# A nanobody against an ArsR family transcriptional regulator

The target was an ArsR family transcriptional regulator from Gammaproteobacteria.

Target sequence: MVATTHSLTDETNSVNREAVIQLLKAMANEHRLSILCSLRDGEVAVSELSRTLPLSQSALSQHLAWLRGQKLVTTRRQAQCIYYRLCDDKVSRIIQLLNQLYCEPEHGDASA

Starting nanobody, numbered sequentially along the chain: QVQLVESGGGLVQAGGSLRLSCAASGFTSIFAVTHWYRQAPGKEREWVAAIDLLTGSTHYADSVKGRFTISRDNAKNTVYLQMNSLKPEDTAVYYCNVIRLGVRPGEGSYWGQGTQVTVSS

Modelled complex:
């Protein structure tokens, strides 16, 4: 039997609801959203994130630590470099949708 | 085809102000960062300021902090650099560079042709 996402009696639906809320809360920060967007196509070195994003290195590190604690990103060490990547593709798929919804409307600006 | 066109440059006396514009056409994305760079004759290209087009977050080089303000108007697909208290040392060709976030290297980075700013003493 397949339960819908609004069924609160199914433990699987309750876990999925909590994961959705966690993901949305993590993305509801302007700096974290830009960091997550930077990671959507694969892993990125911390030095590259620092060079690209308009954030100090200390601010970037704090946001990355928070994202690690929420289990949305993971790290890989190679020599003295630290690389970040998304734990799965849910974030990248959401960002792709947001880009479609907000960046594509300028090509059809007569509607909005 | 993506184009970035800088405008607003010119000749100005020291202490004066100019407002540069970077207008994008043929492409729009809120998941991007716009950087301003400048290059004086005989010198290496120097980073000046950046703005995240989604968040409005900004960052400045120490040499311009407090004097320059970067801003955006996403509806017009345009980024501005307000330059106040200009010094002869600010004389350069100013370039905008738009970097799309989360795309492959060699893709999603676009440069304008530049606009000349000349500050006379």
């Amino acid at each position: 039997m397949v339960a819908t996402t609004h069924s609160l009696t199914d433990e699987t639906n309750s876990v999925n609801r909590e994961a959705v809320i966690q993901l949305l809360k993590a993305m509801a920060n302007e700096h974290r959203l830009s960091i997550l967007c930077s990671l959507r196509d694969g892993e990125v070195a911390v030095s590259e994130l620092s060079r690209t994003l308009p954030l100090s290195q200390s601010a970037l590190s704090q946001h990355l630590a928070w994202l690690r604690g929420q289990k949305l990103v993971t790290t890989r060490r190679q020599a003295q470099c630290i690389y970040y990547r998304l734990c799965d593709d849910k974030v990248s798929r959401i960002i792709q949708l947001l880009n479609q919804l907000y960046c594509e409307p300028e090509h059809g600006d007569a509607s909005a | 085809q993506v184009q970035l066109v800088e405008s607003g440059g010119g000749l100005v006396q020291a202490g004066g102000s100019l407002r540069l514009s970077c207008a994008a056409s043929g492409f729009t994305s809120i998941f991007a960062v716009t950087h301003w760079y400048r290059q004086a004759p005989g010198k290496e290209r120097e980073w000046v300021a950046a703005i995240d087009l989604l968040t409005g977050s900004t960052h400045y080089a120490d040499s311009v902090k407090g004097r320059f303000t970067i801003s955006r108007d996403n509806a017009k697909n345009t980024v501005y650099l307000q330059m106040n208290s200009l010094k002869p040392e600010d004389t350069a060709v100013y370039y905008c560079n738009v970097i799309r976030l989360g795309v492959r290297p060699g893709e999603g980075s676009y440069w304008g042709q530049g606009t000349q700013v000349t500050v006379s003493s």

Every structure and every statement about binding here comes from computational prediction, not from measurement.

## CDR2 and the neighbouring loops

The first candidate, L54F+H59I, outperformed the starting design in silico. In CDR2, Leu54 had rested against the target's Leu33, and the larger Phe54 reached Glu30 as well. Ile59 lay against the target's Pro54, as His59 had. Elsewhere, the binder's Thr55 gained the target's His31, while its Phe31 lost the target's Leu98. Better nonpolar packing may explain the gain, but neither mutation was tested alone. The pair became the incumbent.

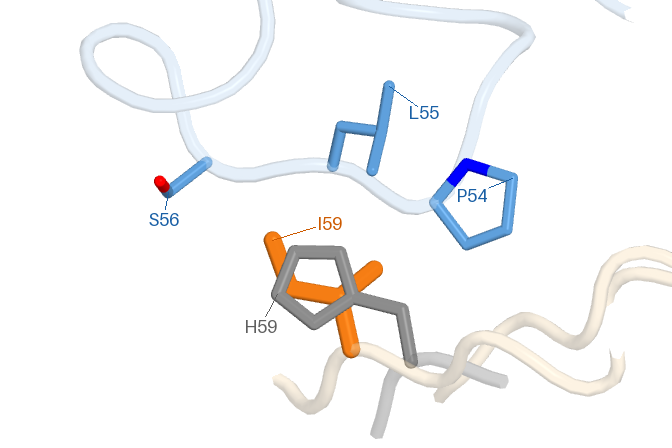
H59I beside the target's Pro54, Leu55 and Ser56, with the old side chain gray, the new one orange and target residues blue. Only one of the repeated predictions is pictured each time, with dashes for its possible hydrogen bonds; the discussion ignores those that don't recur across predictions.

T55S+L101R underperformed the incumbent by a wide margin, with no reliable placement on the target. Thr55 had touched the target's Glu30 and His31, while Leu101 in CDR3 had nestled among its Ser34, Cys37 and Leu53. A long, charged arginine might suit that largely nonpolar spot poorly, though this candidate alone could not separate the two mutations.

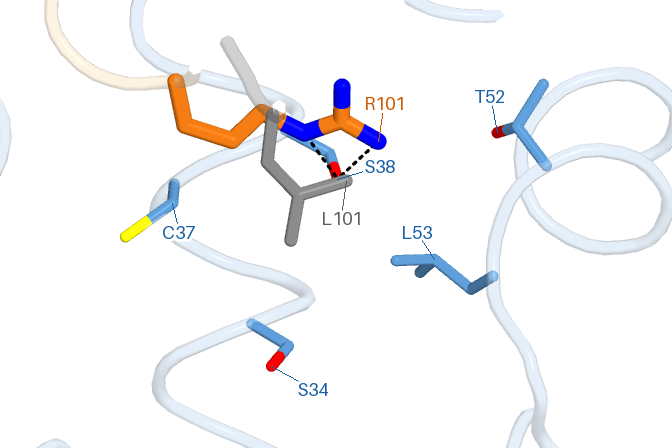
L101R with the target's Ser34, Cys37, Ser38, Thr52 and Leu53.

## CDR1 and CDR3 at the target surface

V33Q, in CDR1, also fell far short in silico. Val33 had sat against the target's Pro54, but the glutamine version yielded no trustworthy complex. A proline ring offers a nonpolar surface, which a compact valine probably matched better than a longer, polar side chain.

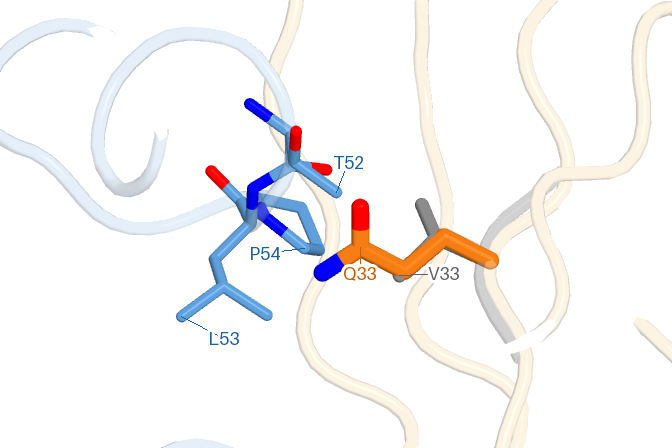
V33Q laid onto the earlier design's pose, near the target's Thr52, Leu53 and Pro54.

With L101T, the design underperformed badly and its position on the target became uncertain. Threonine is shorter and more polar than leucine, so it probably could not fill the space among the target's Ser34, Cys37 and Leu53.

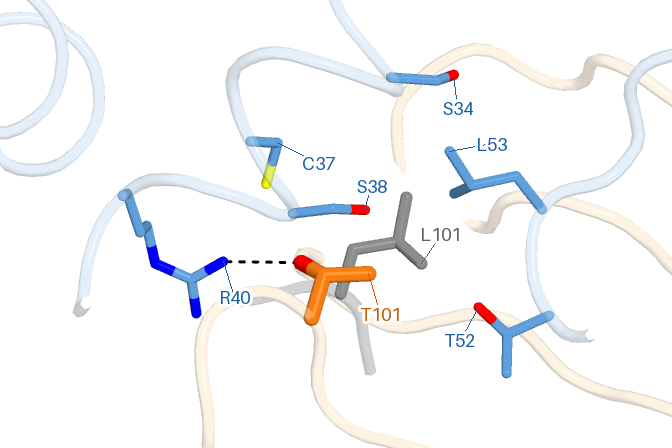
L101T with the target's Ser34, Cys37, Ser38, Arg40, Thr52 and Leu53.

Next door, G102A did far worse than the incumbent. The backbone of Gly102 had hydrogen-bonded to the target's Arg40, and adding just a methyl group left no dependable binding mode. Glycine allows backbone angles and close approaches that other residues resist, and CDR3 may have needed that freedom.

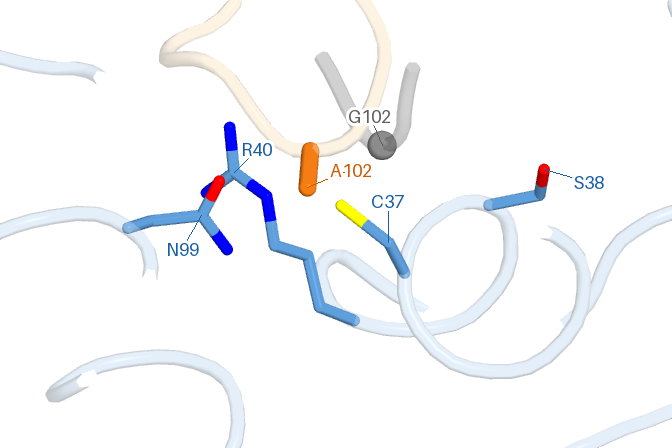
G102A laid onto the earlier design's pose, near the target's Cys37, Ser38, Arg40 and Asn99.

F31L+R104K underperformed heavily, and the complex could not be modelled with confidence. Phe31 in CDR1 had spanned the target's Leu33, Cys37 and Asn99, a patch that leucine might cover less fully. Arg104 in CDR3 had made a backbone hydrogen bond to the target's Asp41, which lysine could in principle also make. That made Phe31 the likelier loss, although the mutations were not separated.

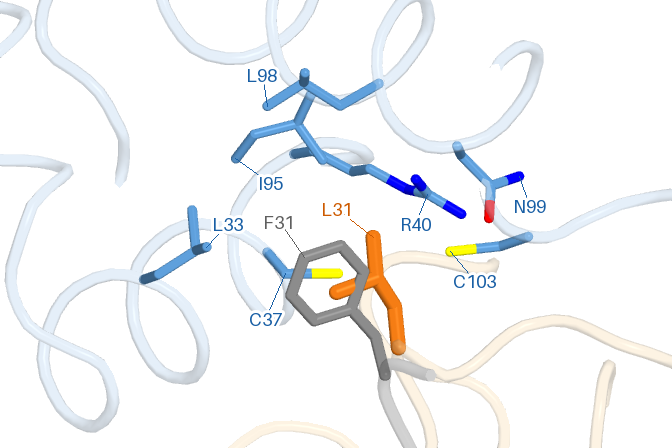
F31L with the target's Leu33, Cys37, Arg40, Ile95, Leu98, Asn99 and Cys103.

The candidate D52G+G102H finished far behind the incumbent. Asp52 in CDR2 had hydrogen-bonded to the target's Ser34 and leaned on its Pro54, whereas glycine gave up the bond and only grazed the proline. His102 kept the backbone bond to the target's Arg40, but the binder's Ile30 lost touch with the target's Tyr102. Removing the aspartate was a plausible cause, though histidine may also have strained CDR3.

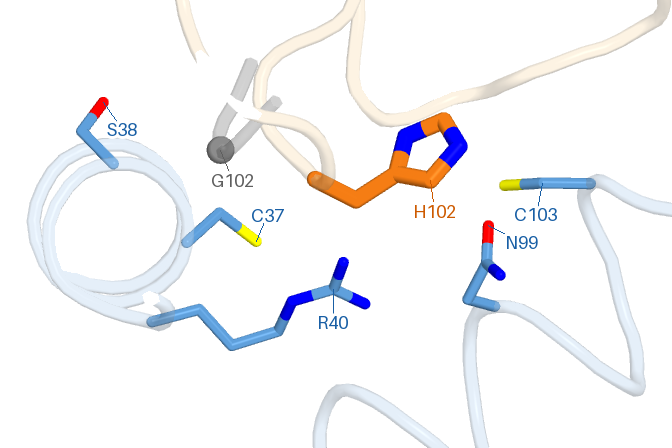
G102H with the target's Cys37, Ser38, Arg40, Asn99 and Cys103.

V33H underperformed sharply. The valine's contact with the target's Pro54 gave way to an unresolved binding mode. Like glutamine, histidine is larger and more polar than valine, so either property could have been responsible.

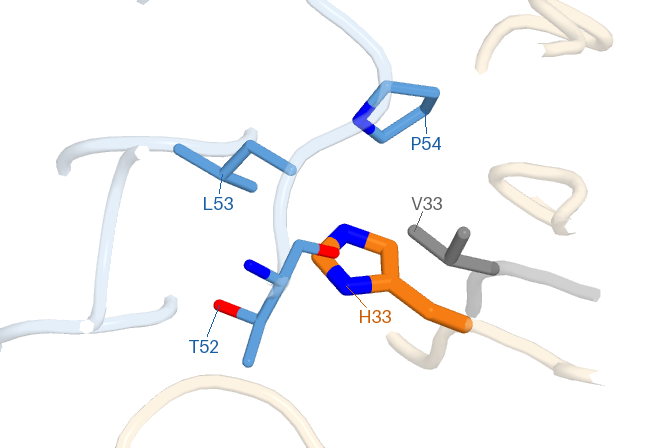
V33H with the target's Thr52, Leu53 and Pro54.

R100K, in CDR3, outperformed the incumbent in silico and took its place. The mutation kept the positive charge, and neither arginine nor lysine touched the target consistently. The contacts therefore did not explain the improvement.

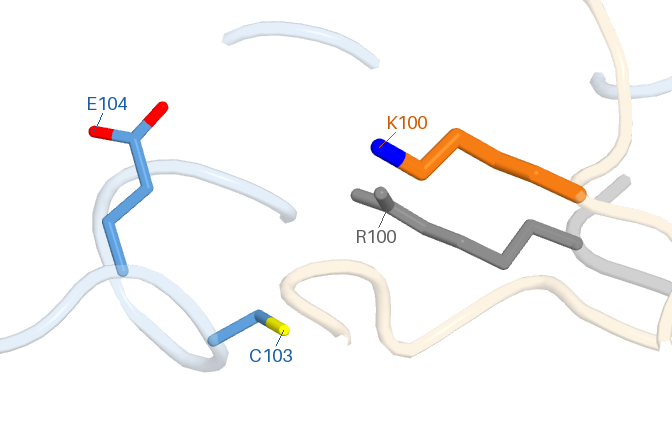
R100K with the target's Cys103 and Glu104.

V33W came out far below the new incumbent, with no convincing docked arrangement. Tryptophan offered plenty of nonpolar surface for the target's Pro54, yet it did not substitute for valine. All three replacements were bigger than Val33, which suggested that space was the shared problem.

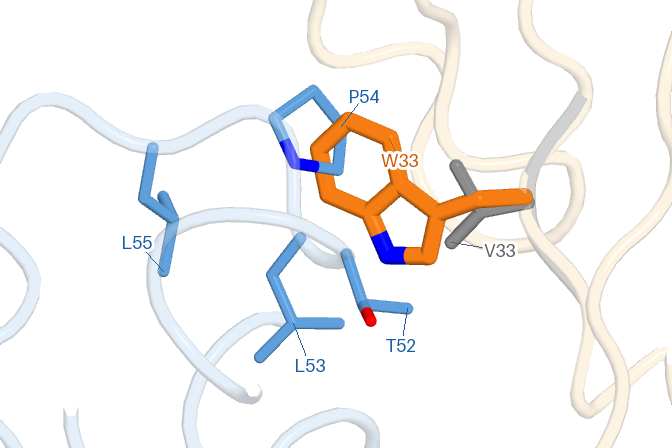
V33W laid onto the earlier design's pose, near the target's Thr52, Leu53, Pro54 and Leu55.

## Around the target's Glu30, Ser34 and Leu53

Tried alone, T55S outperformed the incumbent and was carried forward. Thr55 had touched the target's Glu30 and His31, while Ser55 kept only Glu30. Dropping a methyl group may have eased the fit against this polar stretch of helix, though the contacts did not establish why. The result pointed to L101R as the likely trouble in the earlier pair.

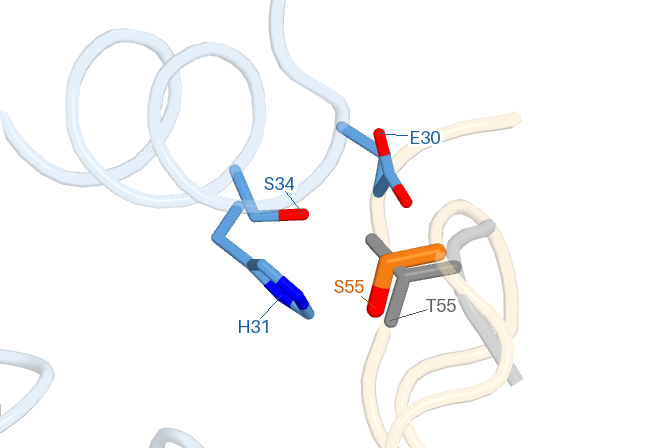
T55S with the target's Glu30, His31 and Ser34.

L101I+R104N underperformed severely and could not be placed with confidence. Leu101 had fitted against the target's Ser34, Cys37 and Leu53, with its backbone bonded to Arg40, whereas Arg104 by now only brushed the target's Asp41. Isoleucine is as hydrophobic as leucine but branches closer to the backbone, so shape may have mattered. An effect of Asn104 could not be excluded.

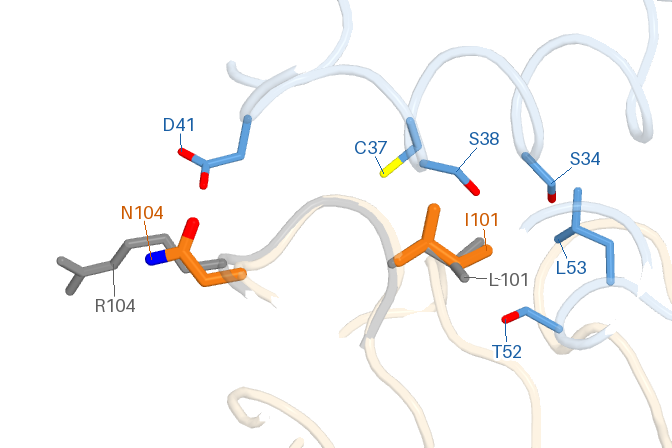
L101I+R104N laid onto the earlier design's pose, near the target's Ser34, Cys37, Ser38, Asp41, Thr52 and Leu53.

F54Y trailed the incumbent by a long way in silico. Phe54 had lain against the target's Glu30 and Leu33, but tyrosine held no lasting contact. Since both leucine and phenylalanine had been accommodated, the added hydroxyl probably lacked either room or a hydrogen-bonding partner.

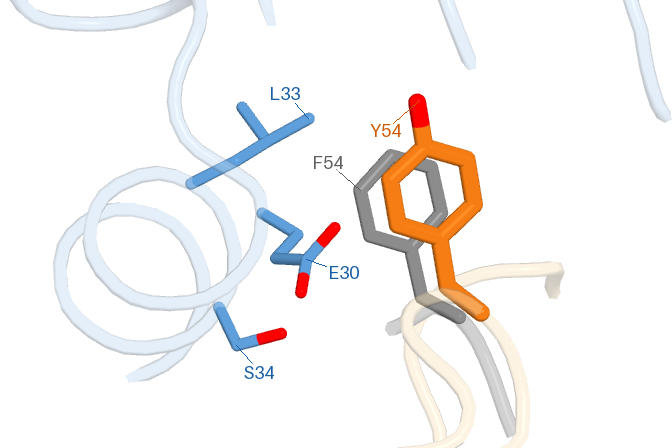
F54Y with the target's Glu30, Leu33 and Ser34.

D52E greatly underperformed, leaving the binding mode in doubt. Glutamate kept the charge of Asp52 but was longer by one methylene. It may have overshot the position from which aspartate bonded to the target's Ser34 while touching its Pro54.

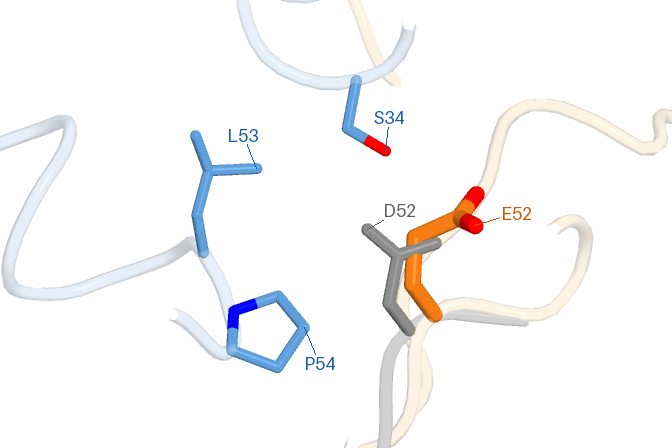
D52E with the target's Ser34, Leu53 and Pro54.

A large drop in silico also followed D52V, again without a credible complex. Valine might have suited the target's Pro54, but its side chain could not hydrogen-bond to Ser34. Together with the glutamate and glycine candidates, this suggested a need for both polarity and the right reach.

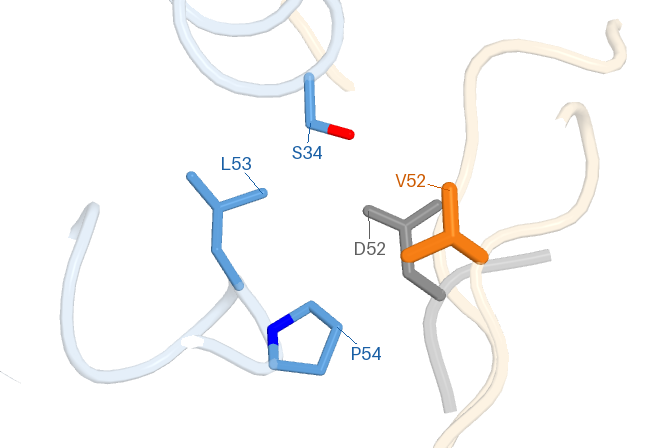
D52V with the target's Ser34, Leu53 and Pro54.

## CDR1 and the target's C-terminal helix

S29T performed about on a par with the incumbent and was not adopted. Serine and threonine both hydrogen-bonded to the target's Asn99, and the extra methyl group apparently made little difference.

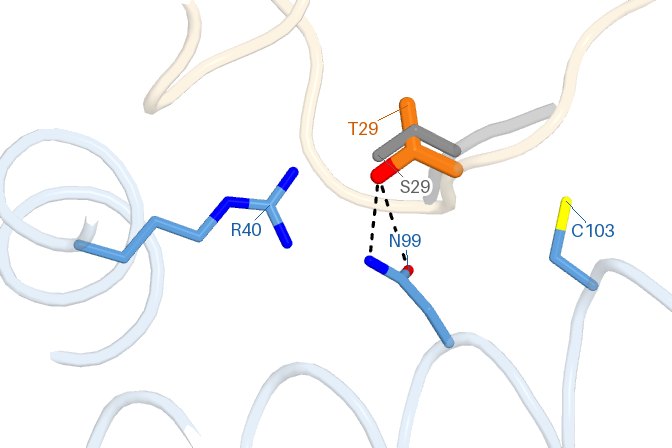
S29T with the target's Arg40, Asn99 and Cys103.

F31I underperformed by a large margin, with no reliable placement. In the incumbent, Phe31 covered the target's Leu33, Cys37, Ile95 and Asn99. This single mutation supported what the earlier leucine candidate had hinted: a smaller aliphatic side chain probably could not replace the broad ring.

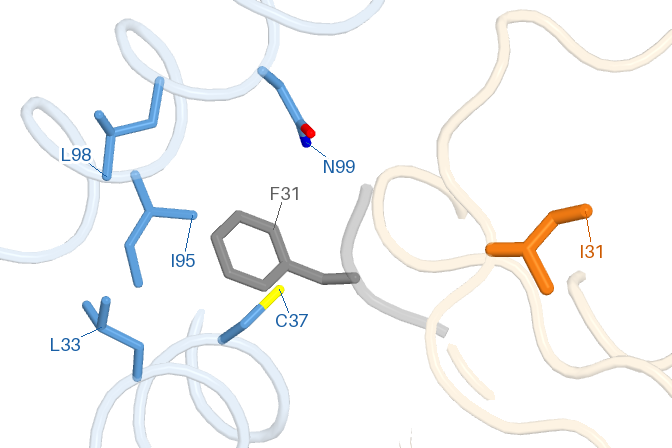
F31I laid onto the earlier design's pose, near the target's Leu33, Cys37, Ile95, Leu98 and Asn99.

T28S roughly matched the incumbent, which stayed in place. Both threonine and serine only skimmed the target's Cys103, consistent with a peripheral position.

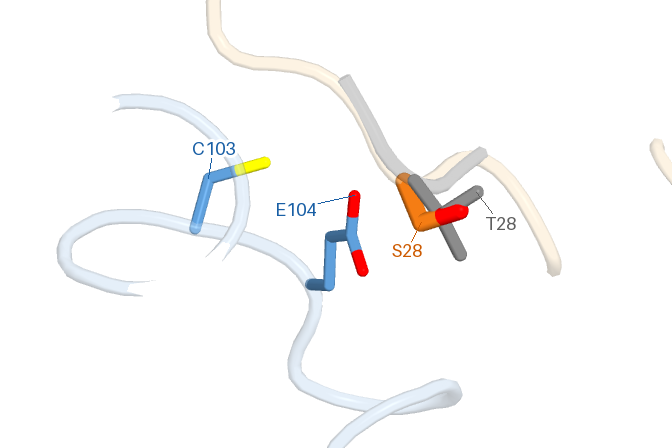
T28S with the target's Cys103 and Glu104.

## What the target wants from a binder

The best design carried L54F+H59I+R100K+T55S. It far outperformed the starting nanobody in silico, and its interface was predicted with confidence.

Final sequence: QVQLVESGGGLVQAGGSLRLSCAASGFTSIFAVTHWYRQAPGKEREWVAAIDLFSGSTIYADSVKGRFTISRDNAKNTVYLQMNSLKPEDTAVYYCNVIKLGVRPGEGSYWGQGTQVTVSS

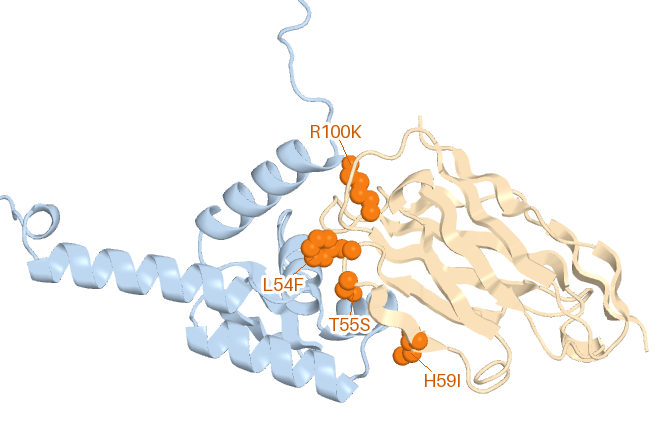
The whole final complex, with the target pale blue, the binder pale orange and the side chains that differ from the start as orange spheres.

The predictions favored closely fitted nonpolar side chains at the heart of the interface. These were an aromatic Phe31 over the target's Leu33, Cys37, Ile95 and Asn99, a leucine at binder position 101 against its Ser34, Cys37 and Leu53, and a small Val33 against its Pro54. The binder's Phe54 and Ile59, favored as a pair, met the target's Leu33 and Pro54 respectively.

Among polar residues, the predictions favored the short Asp52 for bonding to the target's Ser34, serine at binder position 55 beside its Glu30, and either serine or threonine at position 29 for its Asn99. They also preferred glycine at 102 and, for unexplained reasons, lysine at 100. The binder's His35 and Ser57 bonded to the target backbone at Thr52 and Pro54, its Ile99 touched Thr52, and its Ile30 met Tyr102 and Cys103, but these positions were never varied.

The predictions argued against more bulk at binder positions 33 and 102, a hydroxyl on the ring at 54, smaller aliphatic residues at 31, and the replacements tried for Asp52 and Leu101. Similar chemistry was tolerated at the rim, but in the core even conservative mutations came at a large predicted cost.